Researcher: The target is a bacterial HicB family antitoxin from a type II toxin-antitoxin system, and the binder is a nanobody, numbered sequentially along its chain.

Target: MDYVAKVSREGSQWLVEFPDCPGCATYGNSKAEAQAMAKEALDLWLESELAHGAVPPRPAYDSAKGWRITVEITLAMAIQLRWLREDRNLTQGQLAKMAGVSQQQIAKLERPGGNPTVKTLDAVGKALGMRFTGMFQAA

Starting design: QVQLQESGGGLVEAGGSLRLSCLGSGLISSISDFGWFRQAPGKEREFVASISWSGGSTNYADSVKGRFTISRDNAKNTVYLQMSSLKPEDTAVYYCAGQTFRGLLVWGQGTQVTVSS

Predicted structure:
């Protein structure tokens, strides 16, 4: 799951902003530093949205000159689960009943720092009418 | 939480001077660097100047070098932007920003600077 960053350069200064994530920005003294800080800033901003009970914004901004920044995988899964459940107008309790798991397990899956089993993801995905497919790829 | 409040904006004639202040409050120890950014009507936000928390490193946009000076007073938790030889092109909303440990910027609300010819 990726968001596109808008990038502005002034000499050695790199300003990186996320148009989909209001207020999410960073800057760095080199391209490499700015790219690393953009990753950290995006993950932190999205973690904060989830922690405060907000529904994180969906990626919509795209630009050929922008940087594609990948969200941390467990955070990305938590966000996607929140989106899928909200789209179906389900409570965490309703989804838990449908998936055969506890409501506390659903709540934990939707928070930053979750580490669900593949079996739990498969059960929750099926309850949402989705198929979870995980595959390894060469780096 | 860190809060930043800009002040000192206003209307000034071309060739004039203005001093912006940025007062920081809250968890200021979480901020590594401070900077000034600006956004003119219909334009994207751009970098103006930055200063490290230690005060040892400053950076300026080419368009403001020699005219603007960033400084800080750690005892007052305040960052300053001294602007001189102001041009109509310097008209913008000026934002103070603090950079956190994970790179995320914390923004002030902005202060309007208008330079008349």
């Amino acid at each position: 799951m990726d968001y596109v960053a808008k990038v502005s350069r002034e000499g050695s200064q790199w300003l990186v902003e996320f148009p989909d994530c209001p207020g999410c920005a960073t800057y760095g003294n080199s391209k490499a530093e700015a790219q690393a800080m953009a990753k950290e800033a995006l993950d932190l901003w999205l973690e904060s949205e989830l922690a405060h009970g907000a529904v994180p914004p969906r990626p919509a901004y795209d630009s050929a000159k922008g940087w594609r920044i990948t969200v941390e995988i467990t955070l990305a899964m938590a966000i996607q689960l929140r989106w899928l459940r909200e789209d179906r107008n389900l409570t965490q309790g309703q989804l838990a009943k449908m998936a055969g798991v506890s409501q506390q397990q659903i709540a934990k899956l939707e928070r930053p720092g979750g580490n669900p089993t593949v079996k739990t993801l498969d059960a929750v995905g099926k309850a949402l009418g989705m198929r979870f497919t995980g595959m390894f790829q060469a780096a | 939480q860190v809060q930043l409040q800009e002040s000192g904006g206003g209307l000034v004639e071309a060739g004039g001077s203005l001093r912006l202040s940025c007062l920081g409050s809250g968890l200021i120890s979480s901020i590594s660097d401070f900077g000034w950014f600006r956004q003119a009507p219909g334009k994207e936000r751009e970098f103006v100047a930055s200063i490290s928390w230690s005060g040892g490193s400053t950076n300026y946009a080419d368009s403001v070098k020699g005219r603007f000076t960033i400084s800080r007073d750690n005892a007052k938790n305040t960052v300053y932007l001294q602007m001189s030889s102001l041009k109509p092109e310097d008209t913008a909303v000026y934002y103070c920003a603090g950079q956190t440990f994970r790179g995320l910027l914390v923004w002030g609300q902005g202060t309007q600077v208008t330079v008349s010819s």

How does it sit?

Modeller: All structures and binding changes here come from computer predictions, with nothing measured. The binder's CDR3 lies between a target strand and helix. Along the strand, its L105 pairs backbones with A25, G103 hydrogen-bonds through its backbone to T26, and Q99 bonds to T26 and the backbone of Y27. Toward the helix, its R102 forms salt bridges with E40 and E47, while L104 rests against C24, A41 and L44. The binder's F37 and S50 also cover the target's Y27.

Researcher: What happens with R102T, G103Y and L104M together in CDR3?

Modeller: That mutant is predicted to bind much more weakly, with no reliable placement on the target. Threonine cannot keep the arginine's salt bridges, tyrosine adds bulk beside the target's T26, and methionine reshapes a nonpolar contact. Any of these could be responsible.

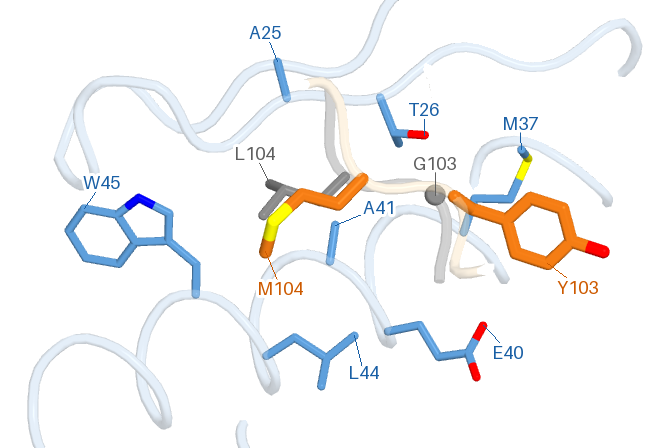
L104M and G103Y near the target's T26, A41 and L44, with old side chains gray, new ones orange and target residues blue. The close-ups each come from a single predicted structure, whose polar contacts are dashed; some don't hold up in repeat predictions, and the text doesn't count them.

Researcher: And T100Y, in the same loop?

Modeller: It is predicted to bind more tightly and becomes the running best. The threonine only grazes the target's L44, the tyrosine has no consistent partner, and the binder's N59 loses touch with the target's Q13. These contacts do not explain the gain.

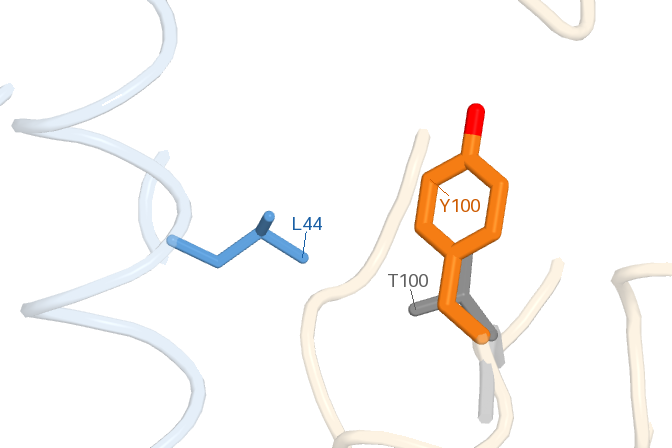
T100Y beside the target's L44.

Researcher: What about L104M alone?

Modeller: Predicted binding is far weaker. In the running best, this leucine nestles among the target's C24, A41, L44 and W45, whereas the mutant has no dependable pose. Methionine is also hydrophobic, so its longer, unbranched shape is the likely problem.

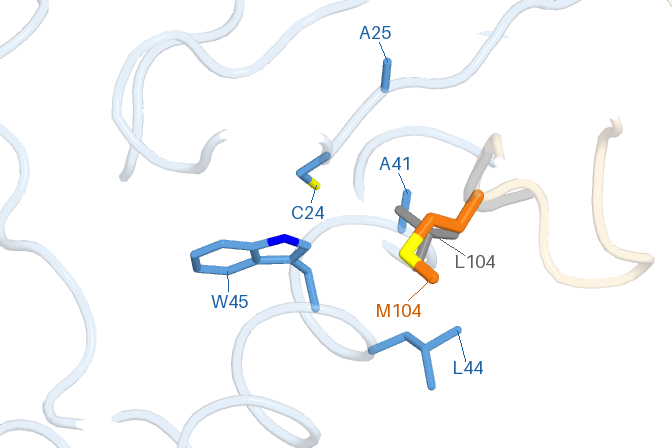
L104M among the target's C24, A41, L44 and W45.

Researcher: How does L104I compare with the running best?

Modeller: It too is predicted to bind much more weakly, and its placement is uncertain. Isoleucine matches leucine in size but branches nearer the backbone, which suggests that the target's pocket selects for shape.

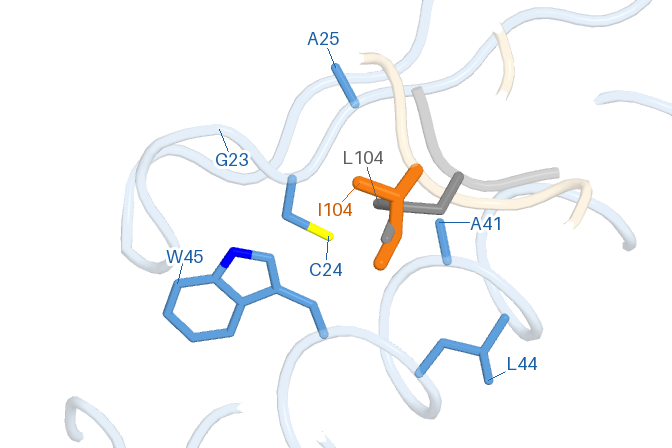
L104I with the target's C24, A41, L44 and W45.

Researcher: Take D33E and F34V in CDR1, with F101R in CDR3.

Modeller: Predicted binding is about unchanged, so none is carried forward. The longer glutamate hydrogen-bonds to and leans on the target's Y27, which the aspartate only brushes. Position 34 skims Y27 before and after, and 101 has no regular partner either way. The added bond brings no net gain in this combination.

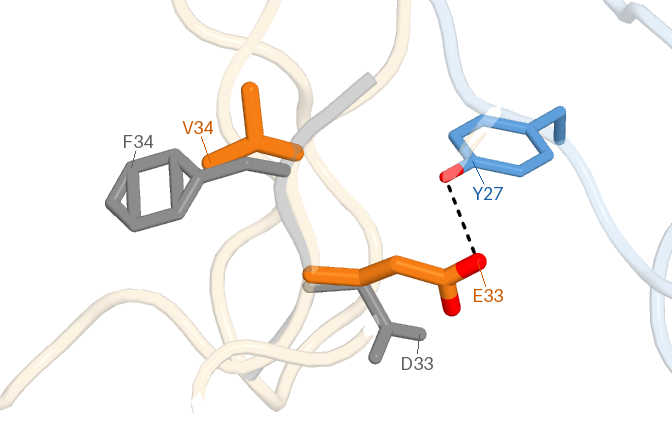
D33E and F34V near the target's Y27.

Researcher: What does G103S do?

Modeller: The mutant is predicted to bind far more weakly and has no convincing pose. Glycine bonds to the target's T26 through its backbone. Serine could do so in principle, but even a small side chain may crowd the site or restrict the loop's conformation.

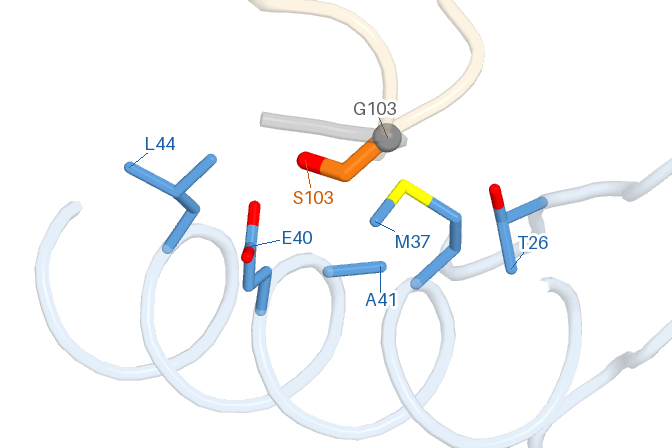
G103S near the target's T26, M37, E40 and A41.

Researcher: And G103N?

Modeller: Again, much weaker binding is predicted, with no clear placement to preserve the bond to the target's T26. Asparagine can often adopt backbone angles typical of glycine, so lack of room is a plausible cause.

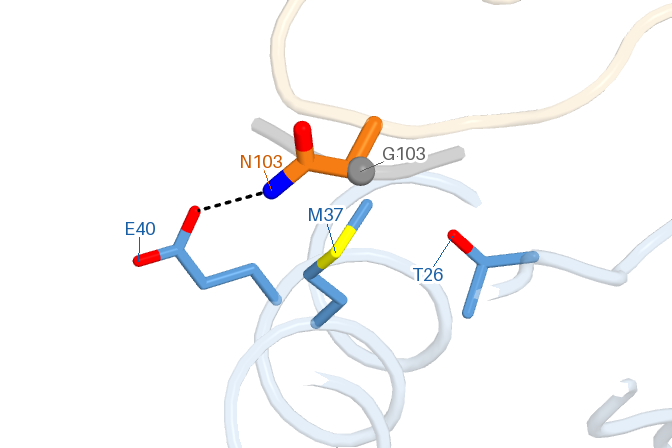
G103N beside the target's T26, M37 and E40.

Researcher: What about D33I in CDR1?

Modeller: It is predicted to bind much more weakly, without a reliable pose. The aspartate hardly meets the target's Y27, so contacts do not account for this. Since glutamate is tolerated in the earlier combination, the binder may need a polar or acidic residue here.

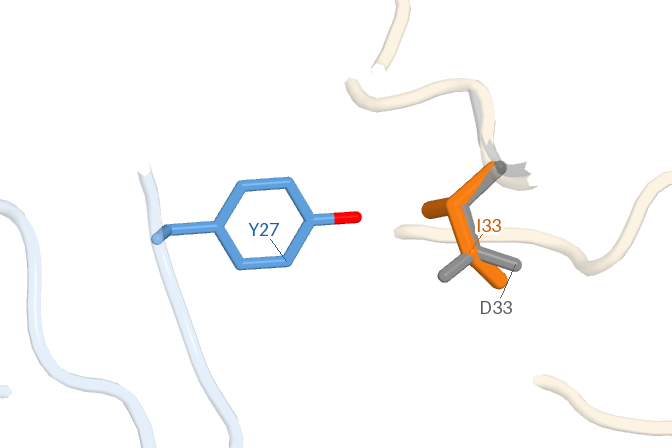
D33I laid onto the earlier design's pose, near the target's Y27.

Researcher: Suppose D33E comes with G103R and L105E.

Modeller: Predicted binding becomes far weaker, and the pose is unresolved. Arginine puts a long chain where glycine meets the target's T26, and glutamate puts charge where L105 covers its A25, T26 and Y27. Both are likelier culprits than D33E, though this mutant cannot separate them.

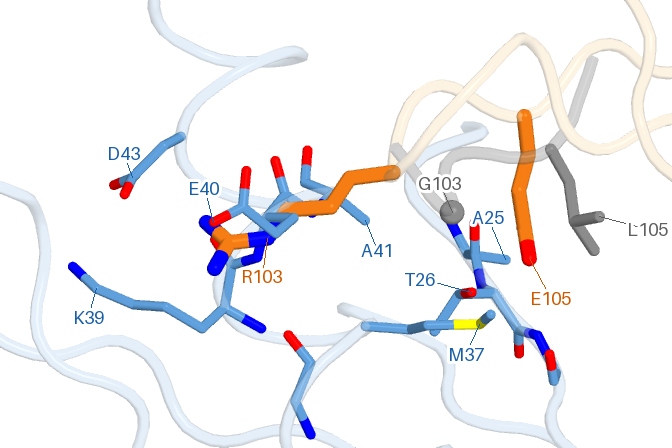
G103R and L105E laid onto the earlier design's pose, near the target's A25, T26, Y27 and E40.

Researcher: How about R102F, L104Y and L105S?

Modeller: This mutant is predicted to bind far more weakly and cannot be placed with confidence. Phenylalanine cannot keep the salt bridge to the target's E40, tyrosine may overfill the leucine pocket, and serine offers little to cover the strand. Their individual costs are unknown.

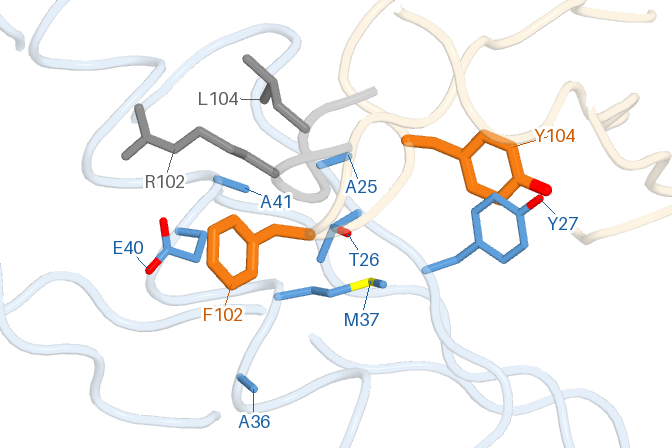
R102F and L104Y laid onto the earlier design's pose, near the target's T26, M37, E40 and A41.

Researcher: What happens with G55D in CDR2?

Modeller: It is predicted to bind more tightly and joins T100Y in the running best. Neither glycine nor aspartate keeps any lasting contact with the target. An effect on loop shape or overall charge is possible, but the interface offers no explanation.

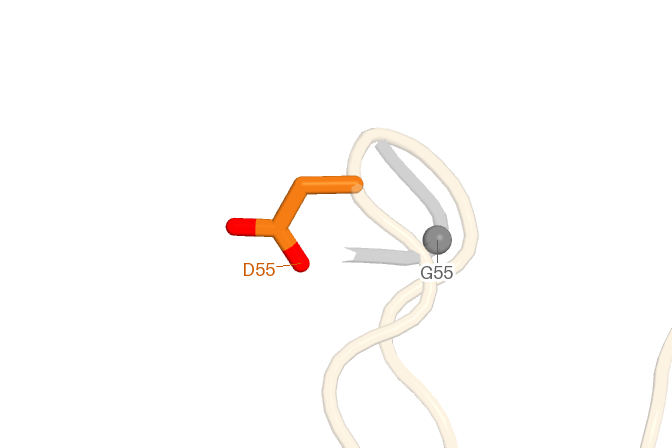
G55D, with no target residue close enough to be drawn.

Researcher: And Q99L, R102Y and G103V together?

Modeller: Much weaker binding is predicted, with no trustworthy pose. Leucine lacks the amide that bonds to the target's T26 and Y27, and tyrosine lacks the charge that pairs with its E40. Valine also displaces the sensitive glycine, which might be enough by itself.

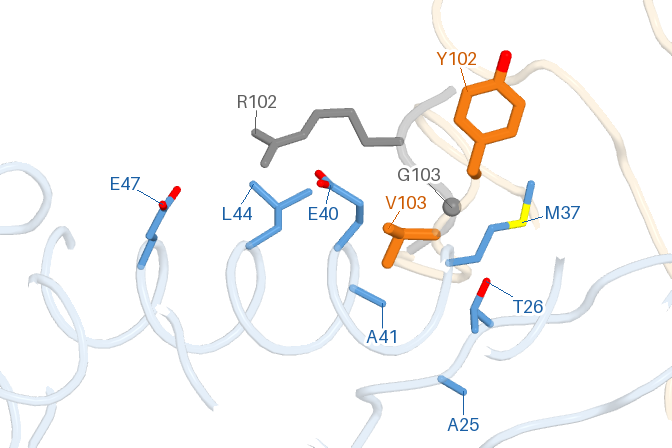
G103V and R102Y laid onto the earlier design's pose, near the target's T26, E40, L44 and E47.

Researcher: What about S50D in CDR2, with Q99R and F101Y in CDR3?

Modeller: The mutant is predicted to bind more tightly, and all three enter the running best. Where serine simply rests on the target's Y27, D50 adds hydrogen bonds to Y27 and N29. R99 gives up the bond to T26 but keeps the one to Y27's backbone, lies against M37 and forms a salt bridge with the target's E33. Y101 just brushes M37.

Elsewhere, the binder's R102 gains a backbone bond with the target's A41, and its W107 loses contact with G23. The new polar pairings plausibly help, but this mutant alone cannot divide the credit.

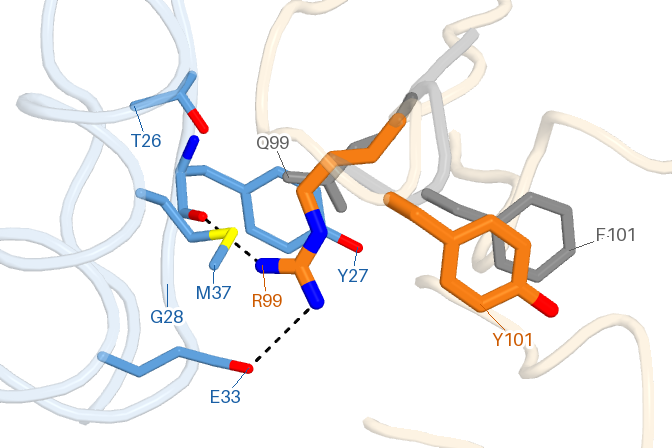
Q99R and F101Y near the target's Y27, E33 and M37.

Researcher: How does L105Y fare?

Modeller: It is predicted to bind much more weakly, and no pose is convincing. Leucine lies across the target's A25, T26 and Y27 while pairing backbones with A25. A larger ring with a polar tip may not fit without disturbing that pairing.

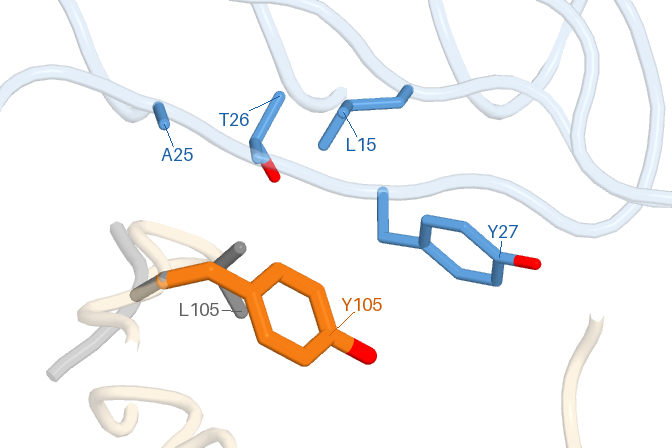
L105Y beside the target's L15, A25, T26 and Y27.

Researcher: And L104R?

Modeller: Predicted binding is far weaker. Leucine's snug contacts with the target's C24, A41, L44 and W45 give way to glancing ones with G23, A25, T26, A41 and W45. The binder's R102 also loses its salt bridge to the target's E47, although the framework's F47 gains contact with E10. A long, charged chain apparently suits this nonpolar pocket poorly.

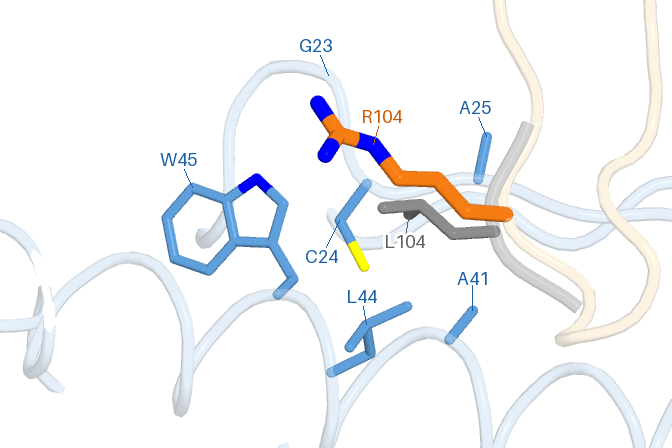
L104R near the target's C24, A41, L44 and W45.

Researcher: What does L105P do?

Modeller: It is predicted to bind far more weakly, with its placement in doubt. Proline has no backbone amide hydrogen and constrains the chain, so it probably disrupts pairing with the target's A25, besides covering less of the strand.

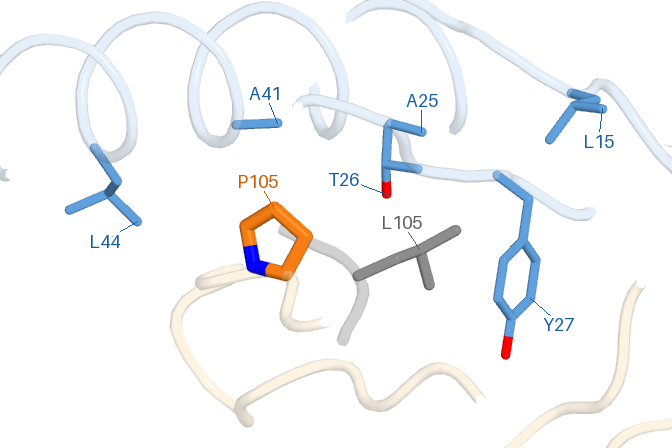
L105P beside the target's A25, T26 and Y27.

Researcher: What about R99Q, restoring the original residue?

Modeller: That mutant is predicted to bind more weakly, so arginine stays. Glutamine regains the bond to the target's T26 and keeps its Y27 contacts, but loses the E33 salt bridge and the M37 contact. The binder's D50 bond to N29 and R102 backbone bond to A41 also disappear. This isolates a benefit of arginine in this background, probably from its charge and reach.

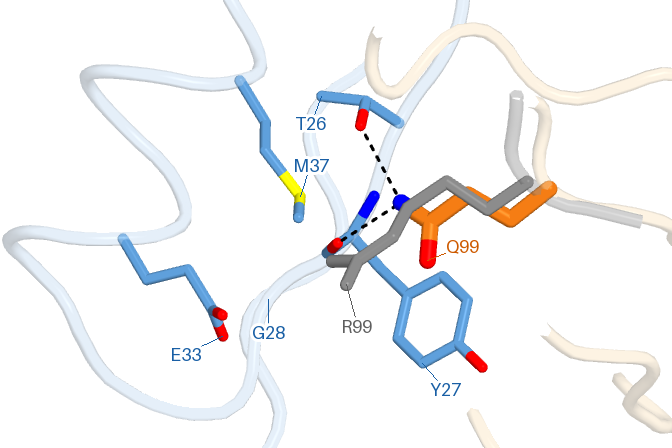
R99Q near the target's T26, Y27, E33 and M37.

Researcher: Which design is best overall?

Modeller: The one carrying S50D, G55D, Q99R, T100Y and F101Y. It is predicted to bind much more tightly than the start, with a confidently modelled interface.

Final design: QVQLQESGGGLVEAGGSLRLSCLGSGLISSISDFGWFRQAPGKEREFVADISWSDGSTNYADSVKGRFTISRDNAKNTVYLQMSSLKPEDTAVYYCAGRYYRGLLVWGQGTQVTVSS

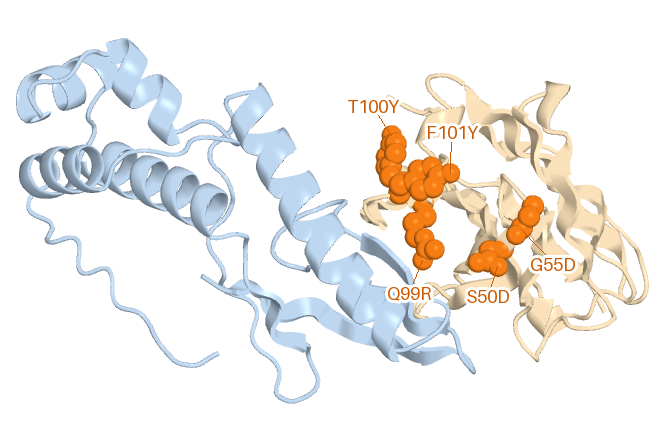
The whole final complex, with the target pale blue, the binder pale orange and side chains that differ from the start as orange spheres.

Researcher: So what does this target want from a binder?

Modeller: The predictions favor a closely fitted CDR3: glycine at 103 against the target's T26, leucine at 104 in the pocket of C24, A41, L44 and W45, and leucine at 105 paired with A25. Around that core they favor arginines facing the target's acidic helix, R99 reaching E33 and R102 reaching E40 and E47, although R102 is only ever replaced in combination.

The target's Y27 is covered by the framework aromatics F37 and F47 and hydrogen-bonded by the binder's D50, whose separate contribution is unknown. The binder's Y100 and D55 are favored without any direct contact to explain why.

The predictions argue against adding a side chain at 103, reshaping or charging 104, putting tyrosine or proline at 105, and placing isoleucine at the binder's position 33.